The target was a putative restriction endonuclease domain-containing protein from Anoxybacillus thermarum, possibly a single domain of it, with the sequence: MAPPPTPKHQQVVMLLSAEFVAHLRGKTCRVFVSPIDVCFSNDEWVQLDIVIVCDSNKISDDRIIGPPDIIVEVLSPSTAKKDRLIKYRRYEQAGVHEYWIVDPVHEYVEVHVLTDGVYQLLWYVF

The starting binder was a 114-residue nanobody with the sequence: DVQLQESGGGLVQAGGSLRLSCAASGSVLDFLLMGWWRQAPGKEREFVARIFIDGETELADSVKGRFTISIDSAENTLALQMNRLKPEDTAVYYCFAYDDGPYWGQGTQVTVSS

Here is the predicted structure of the unmutated complex.
Amino acid sequence: MAPPPTPKHQQVVMLLSAEFVAHLRGKTCRVFVSPIDVCFSNDEWVQLDIVIVCDSNKISDDRIIGPPDIIVEVLSPSTAKKDRLIKYRRYEQAGVHEYWIVDPVHEYVEVHVLTDGVYQLLWYVF
Amino acid sequence: DVQLQESGGGLVQAGGSLRLSCAASGSVLDFLLMGWWRQAPGKEREFVARIFIDGETELADSVKGRFTISIDSAENTLALQMNRLKPEDTAVYYCFAYDDGPYWGQGTQVTVSS
């Protein structure tokens, strides 16, 4: 069982989610926060900090089916380097259009954007 | 803070070869991935090749069979061997390393004349 999120982690998730909700008001994309099951395949589900889904056909009564359009993950002290590489490659291969990595400790955001099957770092803010 | 320094660029005739090197201030074996991107005038920076910490490599379709990416642990460098160069390979080639964040070199010019 993963350790529970810290208050700082939860605060960052909440503030980012609020900005996404405000930005997407009146549009078809929907914002979801953990806990929610996101199923990349029949036998593979994960829970993610923030997901944005723009195809309503991916939203079922009890889960998200298929890769989200945007995944945002807020790093915690327990995040291992190997886990970051596995996730990076998984989301890239699954076709997740944007993968945001937010580090509240070092105060940066990475936005990886899928271009021709390969993530390219669009921008990086301290 | 990681510093990357490219070398090995230059002018070469079509069909020729060049080997680019990228020296890193940290250990090249510790990055989640390292790679090469390039940018031609008036175009966006595009992927060329990358090598992951587990040793897997990936190359852009446009360079498969012609380019090879490798790590020289003895020299602590990332290398890009470029064979059968074409004029469309002309670009500034940037070394890239990724771990706790992105690190870019300043780039080295490769010019392929017909």

Residues were numbered sequentially along each chain, without an antibody numbering scheme. The site on the target comprised a helical face, bearing Lys81, Arg84, Leu85, Tyr88, Arg89 and Glu92, and neighbouring strands that included Tyr108, Glu110, His112, Val118 and Leu121. The nanobody's first two binding loops, CDR1 and CDR2, lay against the helical face, while CDR3 reached both the helix and the strands.

Each step introduced several replacements into the parent sequence, the best design up to that point, and only an improved variant was carried forward. All structures and effects on binding were computed rather than measured, and may be mistaken.

## Step 1

The predicted affinity of the L32E/E58G/D100M variant sank far below that of the parent sequence. In the parent, Leu32 had rested against target Lys81, and Asp100 had made a backbone hydrogen bond with target Tyr108. The variant could not be placed reliably, so its contacts were unknown.

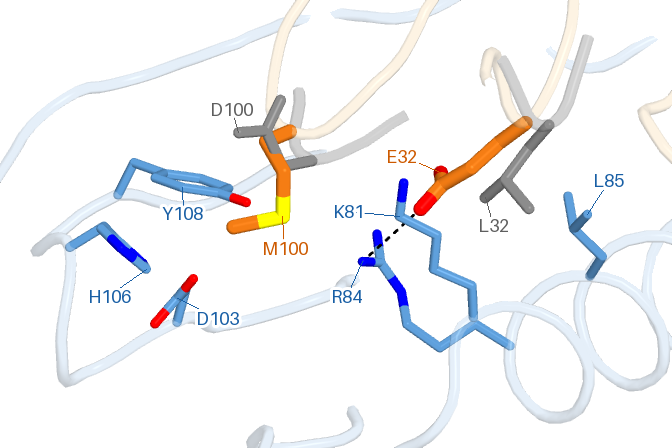
L32E and D100M, with old side chains in gray, new ones in orange and target residues, including Lys81, Arg84 and Tyr108, in blue. Only one of the repeated predictions is pictured each time, with dashes for its possible hydrogen bonds; only those that persist from model to model count as bonds in the text.

## Step 2

Following L32Q, D54F and E56K, the modelled complex was much less stable and had no dependable geometry. Binder Asp54 and Glu56 had both formed salt bridges with target Arg89. Removing both acids and setting a lysine near that arginine plausibly turned attraction into repulsion.

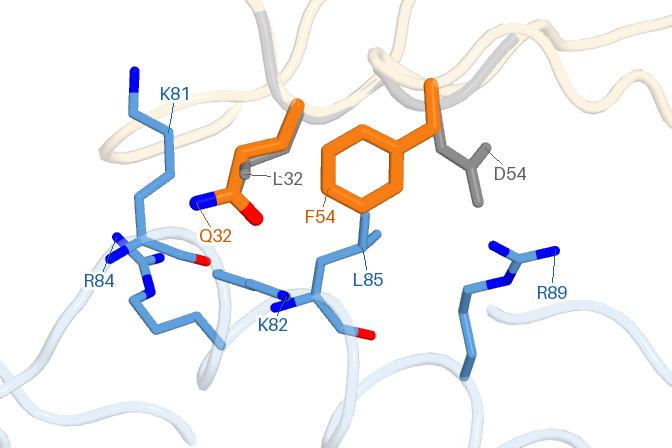
D54F and L32Q, laid onto the parent's pose, near target Lys81, Leu85 and Arg89.

## Step 3

The I53L/E58D/P102F variant's predicted engagement with the target remained about steady, and the parent sequence was kept. Leu53 reached target Lys81, whereas Ile53 had only grazed target Leu85, and binder Phe52 and Tyr98 gained contact with target Tyr88. However, Asp58 still held a negative charge near target Glu92, and Phe102 met target Leu121 as proline had. The added contacts brought no evident benefit.

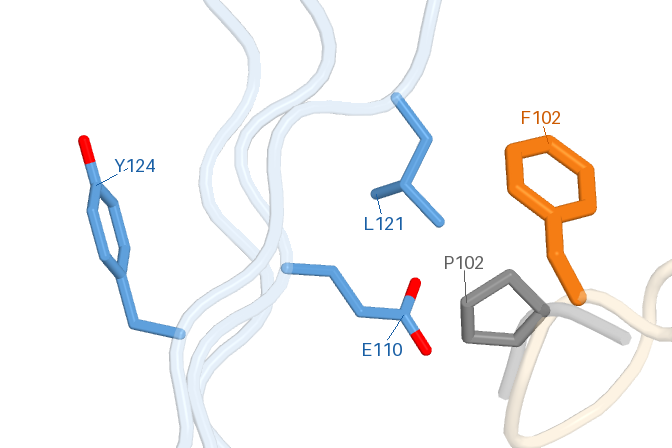
P102F beside target Glu110, Leu121 and Tyr124.

## Step 4

With D30E, F52Y and P102L, computed affinity fell far below the parent's, and no credible binding arrangement emerged. Phe52 had lain against target Leu85 and Arg89, where an added hydroxyl may have been hard to accommodate, although the other replacements could also have contributed.

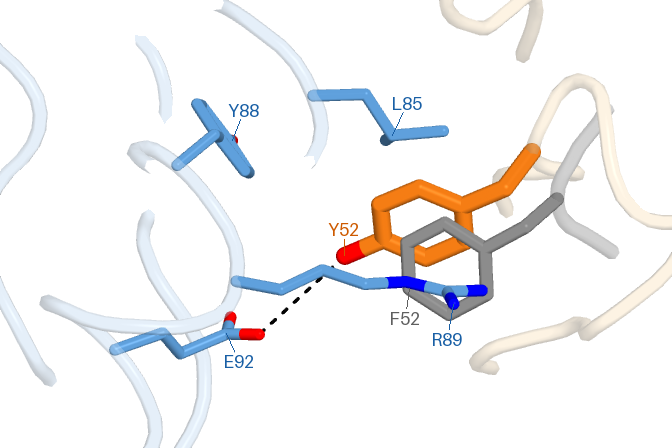
F52Y among target Leu85, Tyr88, Arg89 and Glu92.

## Step 5

After F52Y, D54G and D100I, the complex was predicted to be far less stable, and its structure was uncertain. This variant again altered binder Phe52 and also removed the Asp54 carboxylate that had paired with target Arg89, so two contacts with that arginine were probably disturbed together.

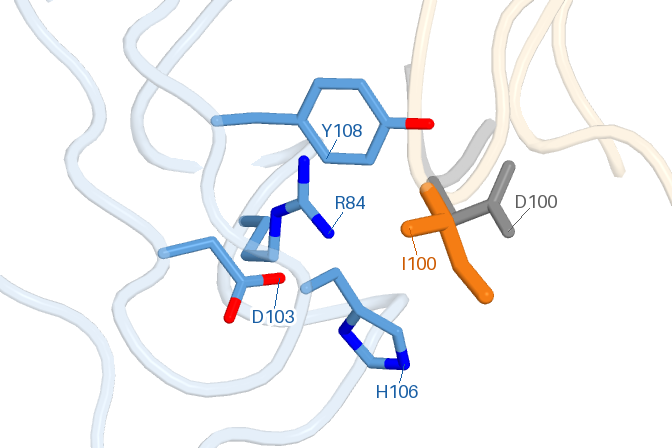
D100I near target Arg84, Asp103, His106 and Tyr108.

## Step 6

The L32Q/F52V variant's modelled engagement faded sharply, leaving no trustworthy placement. Leu32 had covered target Lys81, and Phe52 target Leu85 and Arg89. A polar amide at one position and a much smaller side chain at the other presumably reduced nonpolar packing along the helix.

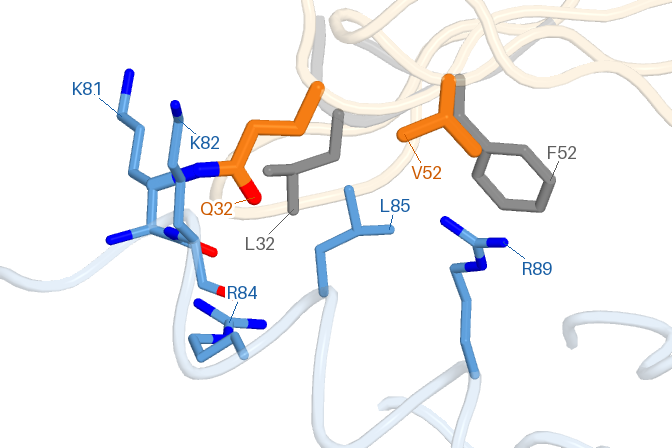
L32Q and F52V near target Lys81, Arg84, Leu85 and Arg89.

## Step 7

The I53M/D100Y variant's predicted affinity rose above the parent's, and it became the parent sequence. Whereas Ile53 had only brushed target Leu85, Met53 lay against target Lys81. Tyr100 exchanged the aspartate's backbone hydrogen bond with target Tyr108 for packing against target Arg84 and Tyr108, and binder Phe52 gained contact with target Tyr88. Aromatic rings pack well against both arginine and tyrosine, which may have helped, but the two replacements were not tested separately.

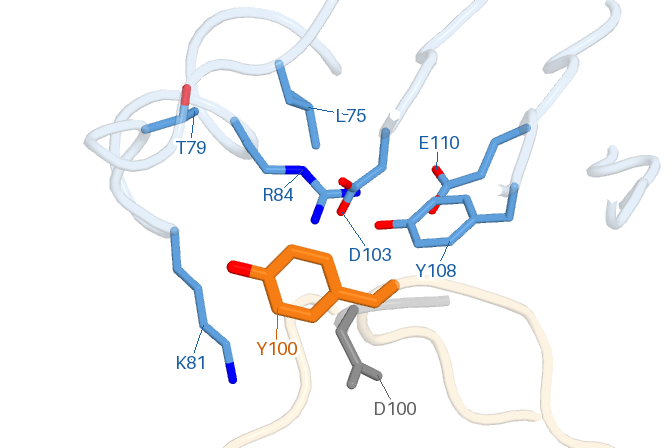
D100Y among target Lys81, Arg84, Tyr108 and Glu110.

## Step 8

Following D30Q, F52Y and P102E, the computed complex was much less stable, with no convincing orientation. Pro102 had touched target Leu121 and Trp123, a nonpolar surface probably ill suited to glutamate. F52Y had now appeared in three heavy losses, though never alone.

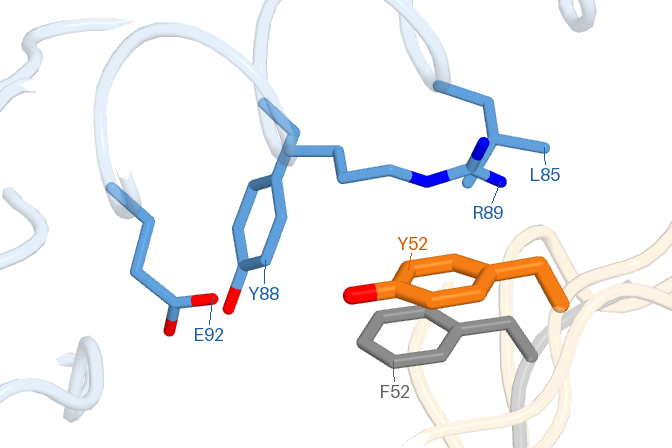
F52Y beside target Leu85, Tyr88, Arg89 and Glu92.

## Step 9

For F52S/D99Q/P102F, predicted engagement weakened greatly, and the new contacts could not be established. Serine removed the ring that had spanned target Leu85, Tyr88 and Arg89, while glutamine removed the charge paired with target Lys81. Since P102F had been tolerated in step 3, these two were the likelier causes.

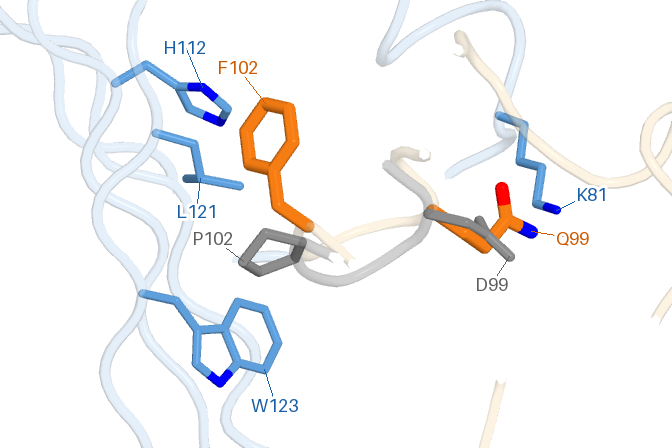
P102F and D99Q, superimposed on the parent's pose, with target Lys81, His112, Leu121 and Trp123.

## Step 10

The expected affinity of the M53D/E56Q/Y100W variant dropped far below the parent's. Asp53 traded packing against target Lys81 for a salt bridge with target Lys82, and Gln56 made a hydrogen bond to target Arg89 in place of a salt bridge. Trp100 lay against target Lys81 and Arg84, with a backbone hydrogen bond to target Tyr108. Elsewhere, binder Phe52 lost target Tyr88, and binder Tyr98 lost its hydrogen bond to target His112. The new ion pair apparently could not compensate.

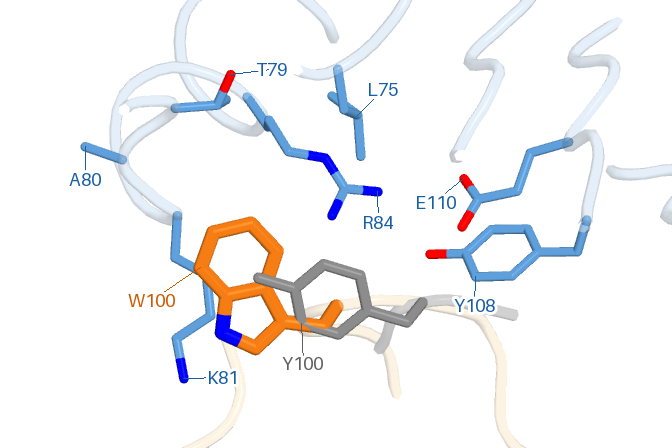
Y100W among target Lys81, Arg84, Tyr108 and Glu110.

## Step 11

After D30Q, L33I and M53F, the modelled complex was more stable, and all three replacements entered the parent sequence. Each position kept its target partner: Gln30 the backbone hydrogen bond to Lys81, Ile33 the contact with Tyr88, and Phe53 that with Lys81. Binder Leu32 gained target Leu85 and binder Asp99 a salt bridge with target Arg84, while Phe52 lost target Tyr88 and Tyr98 its hydrogen bond to target Arg84. These mixed changes did not clearly explain the gain.

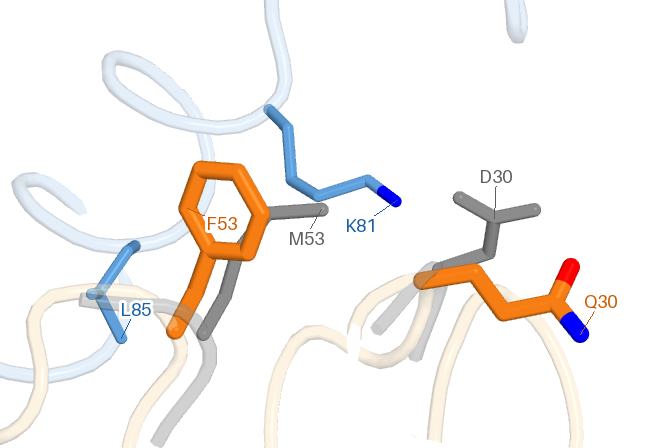
M53F and D30Q beside target Lys81 and Leu85.

## Step 12

The Q30D/I33Y/E58T variant's predicted engagement intensified, making it the parent sequence. The restored Asp30 kept the backbone bond to target Lys81, and binder Leu29 added another. Tyr33 stayed against target Tyr88, now joined by binder Leu32 and Phe52. Thr58, which only skimmed target Val118, gave up a salt bridge with target Arg89 but removed a negative charge near target Glu92. Fuller packing and reduced repulsion may have outweighed the loss of that bridge and of another between binder Asp99 and target Lys81.

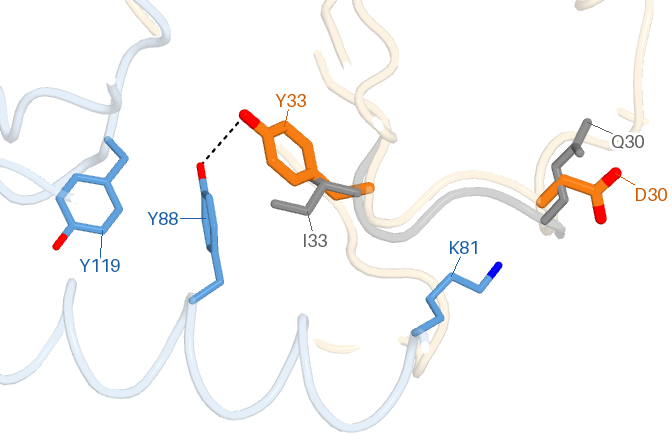
I33Y and Q30D with target Lys81, Tyr88 and Tyr119.

## Step 13

With L29W, L32E and Y100M, computed affinity sank far below the parent's, and the binder's position was unresolved. Leu32 had nestled among target Lys81, Arg84, Leu85 and Tyr88, where burying a carboxylate was probably costly despite the nearby positive charges. Methionine also removed the ring that had met target Arg84 and Tyr108.

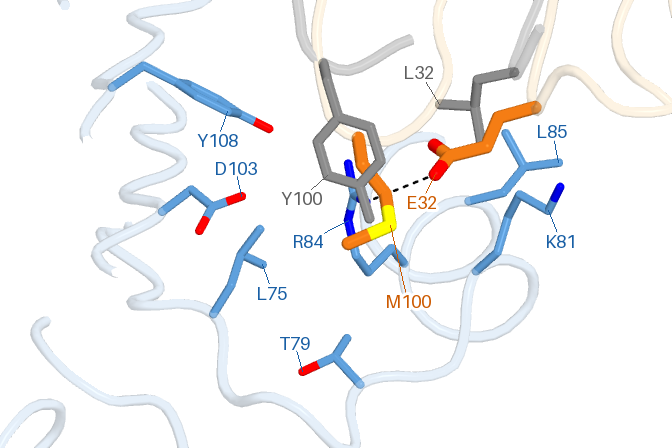
Y100M and L32E near target Lys81, Arg84, Leu85 and Tyr108.

## Step 14

Following Y33W, F52N and D54M, the complex was predicted to be far less stable and could not be modelled with confidence. The binder lost both the Phe52 ring and the Asp54 charge facing target Leu85 and Arg89, and tryptophan may have crowded target Tyr88.

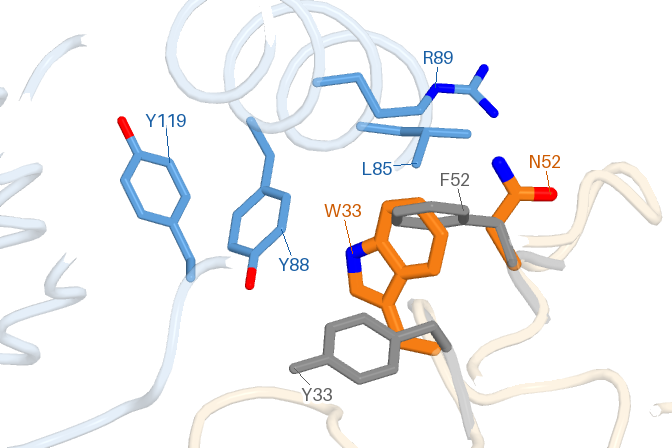
F52N and Y33W, laid onto the parent's pose, near target Leu85, Tyr88 and Arg89.

## Step 15

The D30G/R50F variant's expected engagement faded steeply, with no reliable docking. Arg50 had formed a salt bridge with target Glu92, which phenylalanine could not replace. Asp30 had bonded to target Lys81 through the backbone, so R50F seemed the likelier cause, although glycine might have loosened CDR1.

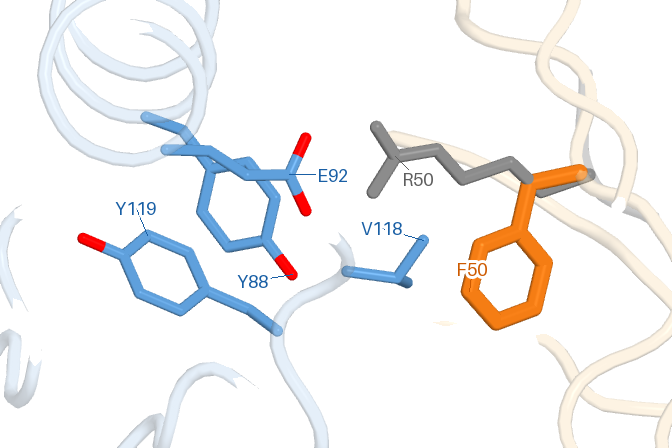
R50F, superimposed on the parent's pose, with target Tyr88, Glu92, Val118 and Tyr119.

## Step 16

The predicted affinity of the E56K/Y98M/Y100Q variant fell far below the parent's, and the binder shifted on the target. Lys56 paired with target Glu92, whereas Glu56 had paired with target Arg89. Met98 lay against target Tyr108 and Trp123, without the tyrosine's hydrogen bonds to target Glu110 and His112. Gln100 exchanged packing on target Arg84 and Tyr108 for a backbone bond to target His106. The new contacts appeared to be poor substitutes.

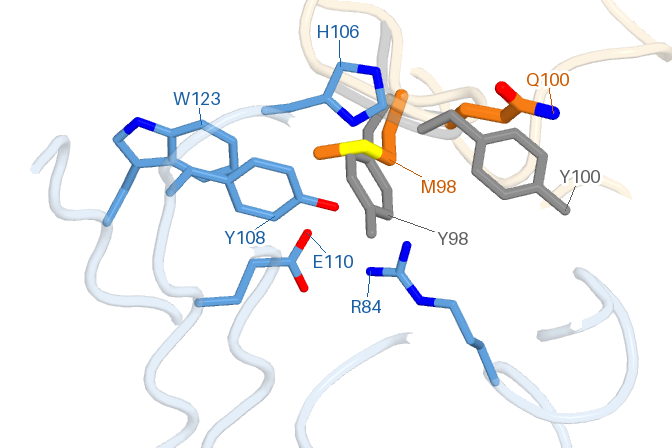
Y100Q and Y98M, with the parent laid onto the variant's pose, near target His106, Tyr108, Glu110 and Trp123.

## Step 17

After L32F, F53W and Y100D, the modelled complex was less stable. Phe32 retained target Leu85 and Tyr88 but lost target Lys81 and Arg84. Trp53 made only glancing contact with target Lys82 and Leu85, as did Asp100 with target Tyr108 and Trp123. The larger rings at 32 and 53 may have fitted the helix less closely, while aspartate lacked the packing surface of Tyr100.

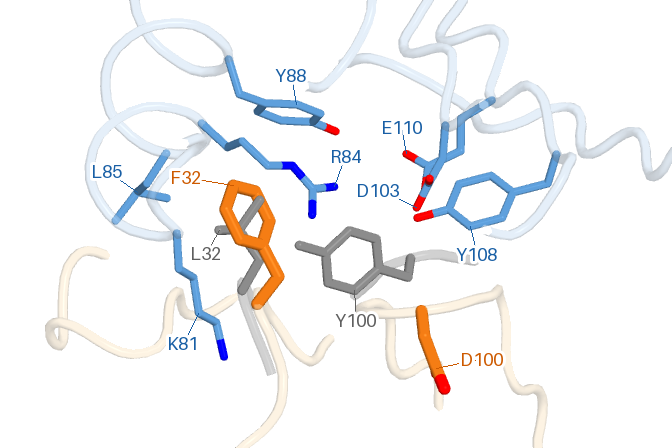
L32F and Y100D among target Lys81, Arg84, Leu85, Tyr88 and Tyr108.

## The resulting design

The best design came from step 12 and had the sequence: DVQLQESGGGLVQAGGSLRLSCAASGSVLDFLYMGWWRQAPGKEREFVARIFFDGETTLADSVKGRFTISIDSAENTLALQMNRLKPEDTAVYYCFAYDYGPYWGQGTQVTVSS

It differed from the start by L33Y, I53F, E58T and D100Y. Its predicted binding was far better, although the modelled interface carried only moderate confidence.

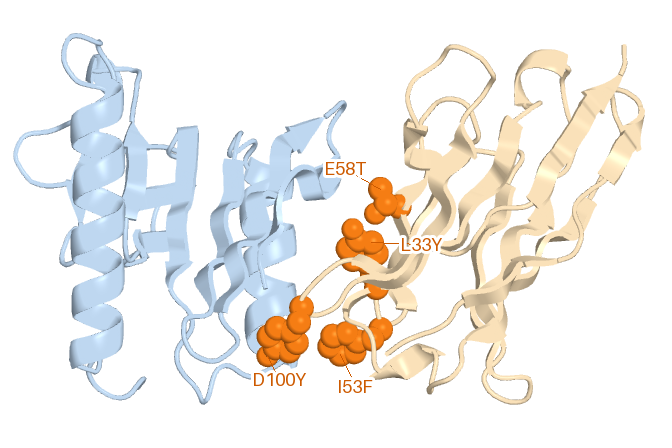
The whole final complex, with the target in pale blue, the binder in pale orange and side chains differing from the start as orange spheres.

## What the predictions favored

Because replacements were always made together, preferences at single positions remained inferences. Against the target helix, the predictions favored nonpolar packing from binder Leu32 and Phe52, supported by Tyr33 and Phe53. They also favored complementary charges, with binder Arg50 facing target Glu92, Asp54 and Glu56 facing target Arg89, and Asp99 facing target Arg84 or Lys81. Over the strands they favored two binder tyrosines, Tyr98 hydrogen-bonding to target Glu110 and His112, and Tyr100 lying against target Arg84 and Tyr108. Binder position 30 accepted aspartate or glutamine, and neutral threonine suited position 58.

The predictions argued against polar or charged residues at binder position 32, every tested replacement of Phe52 including tyrosine, removal or reversal of the paired charges, and loss of either tyrosine at 98 or 100. Bulk alone did not appear to help, since every variant that introduced tryptophan was predicted to bind less well than its parent.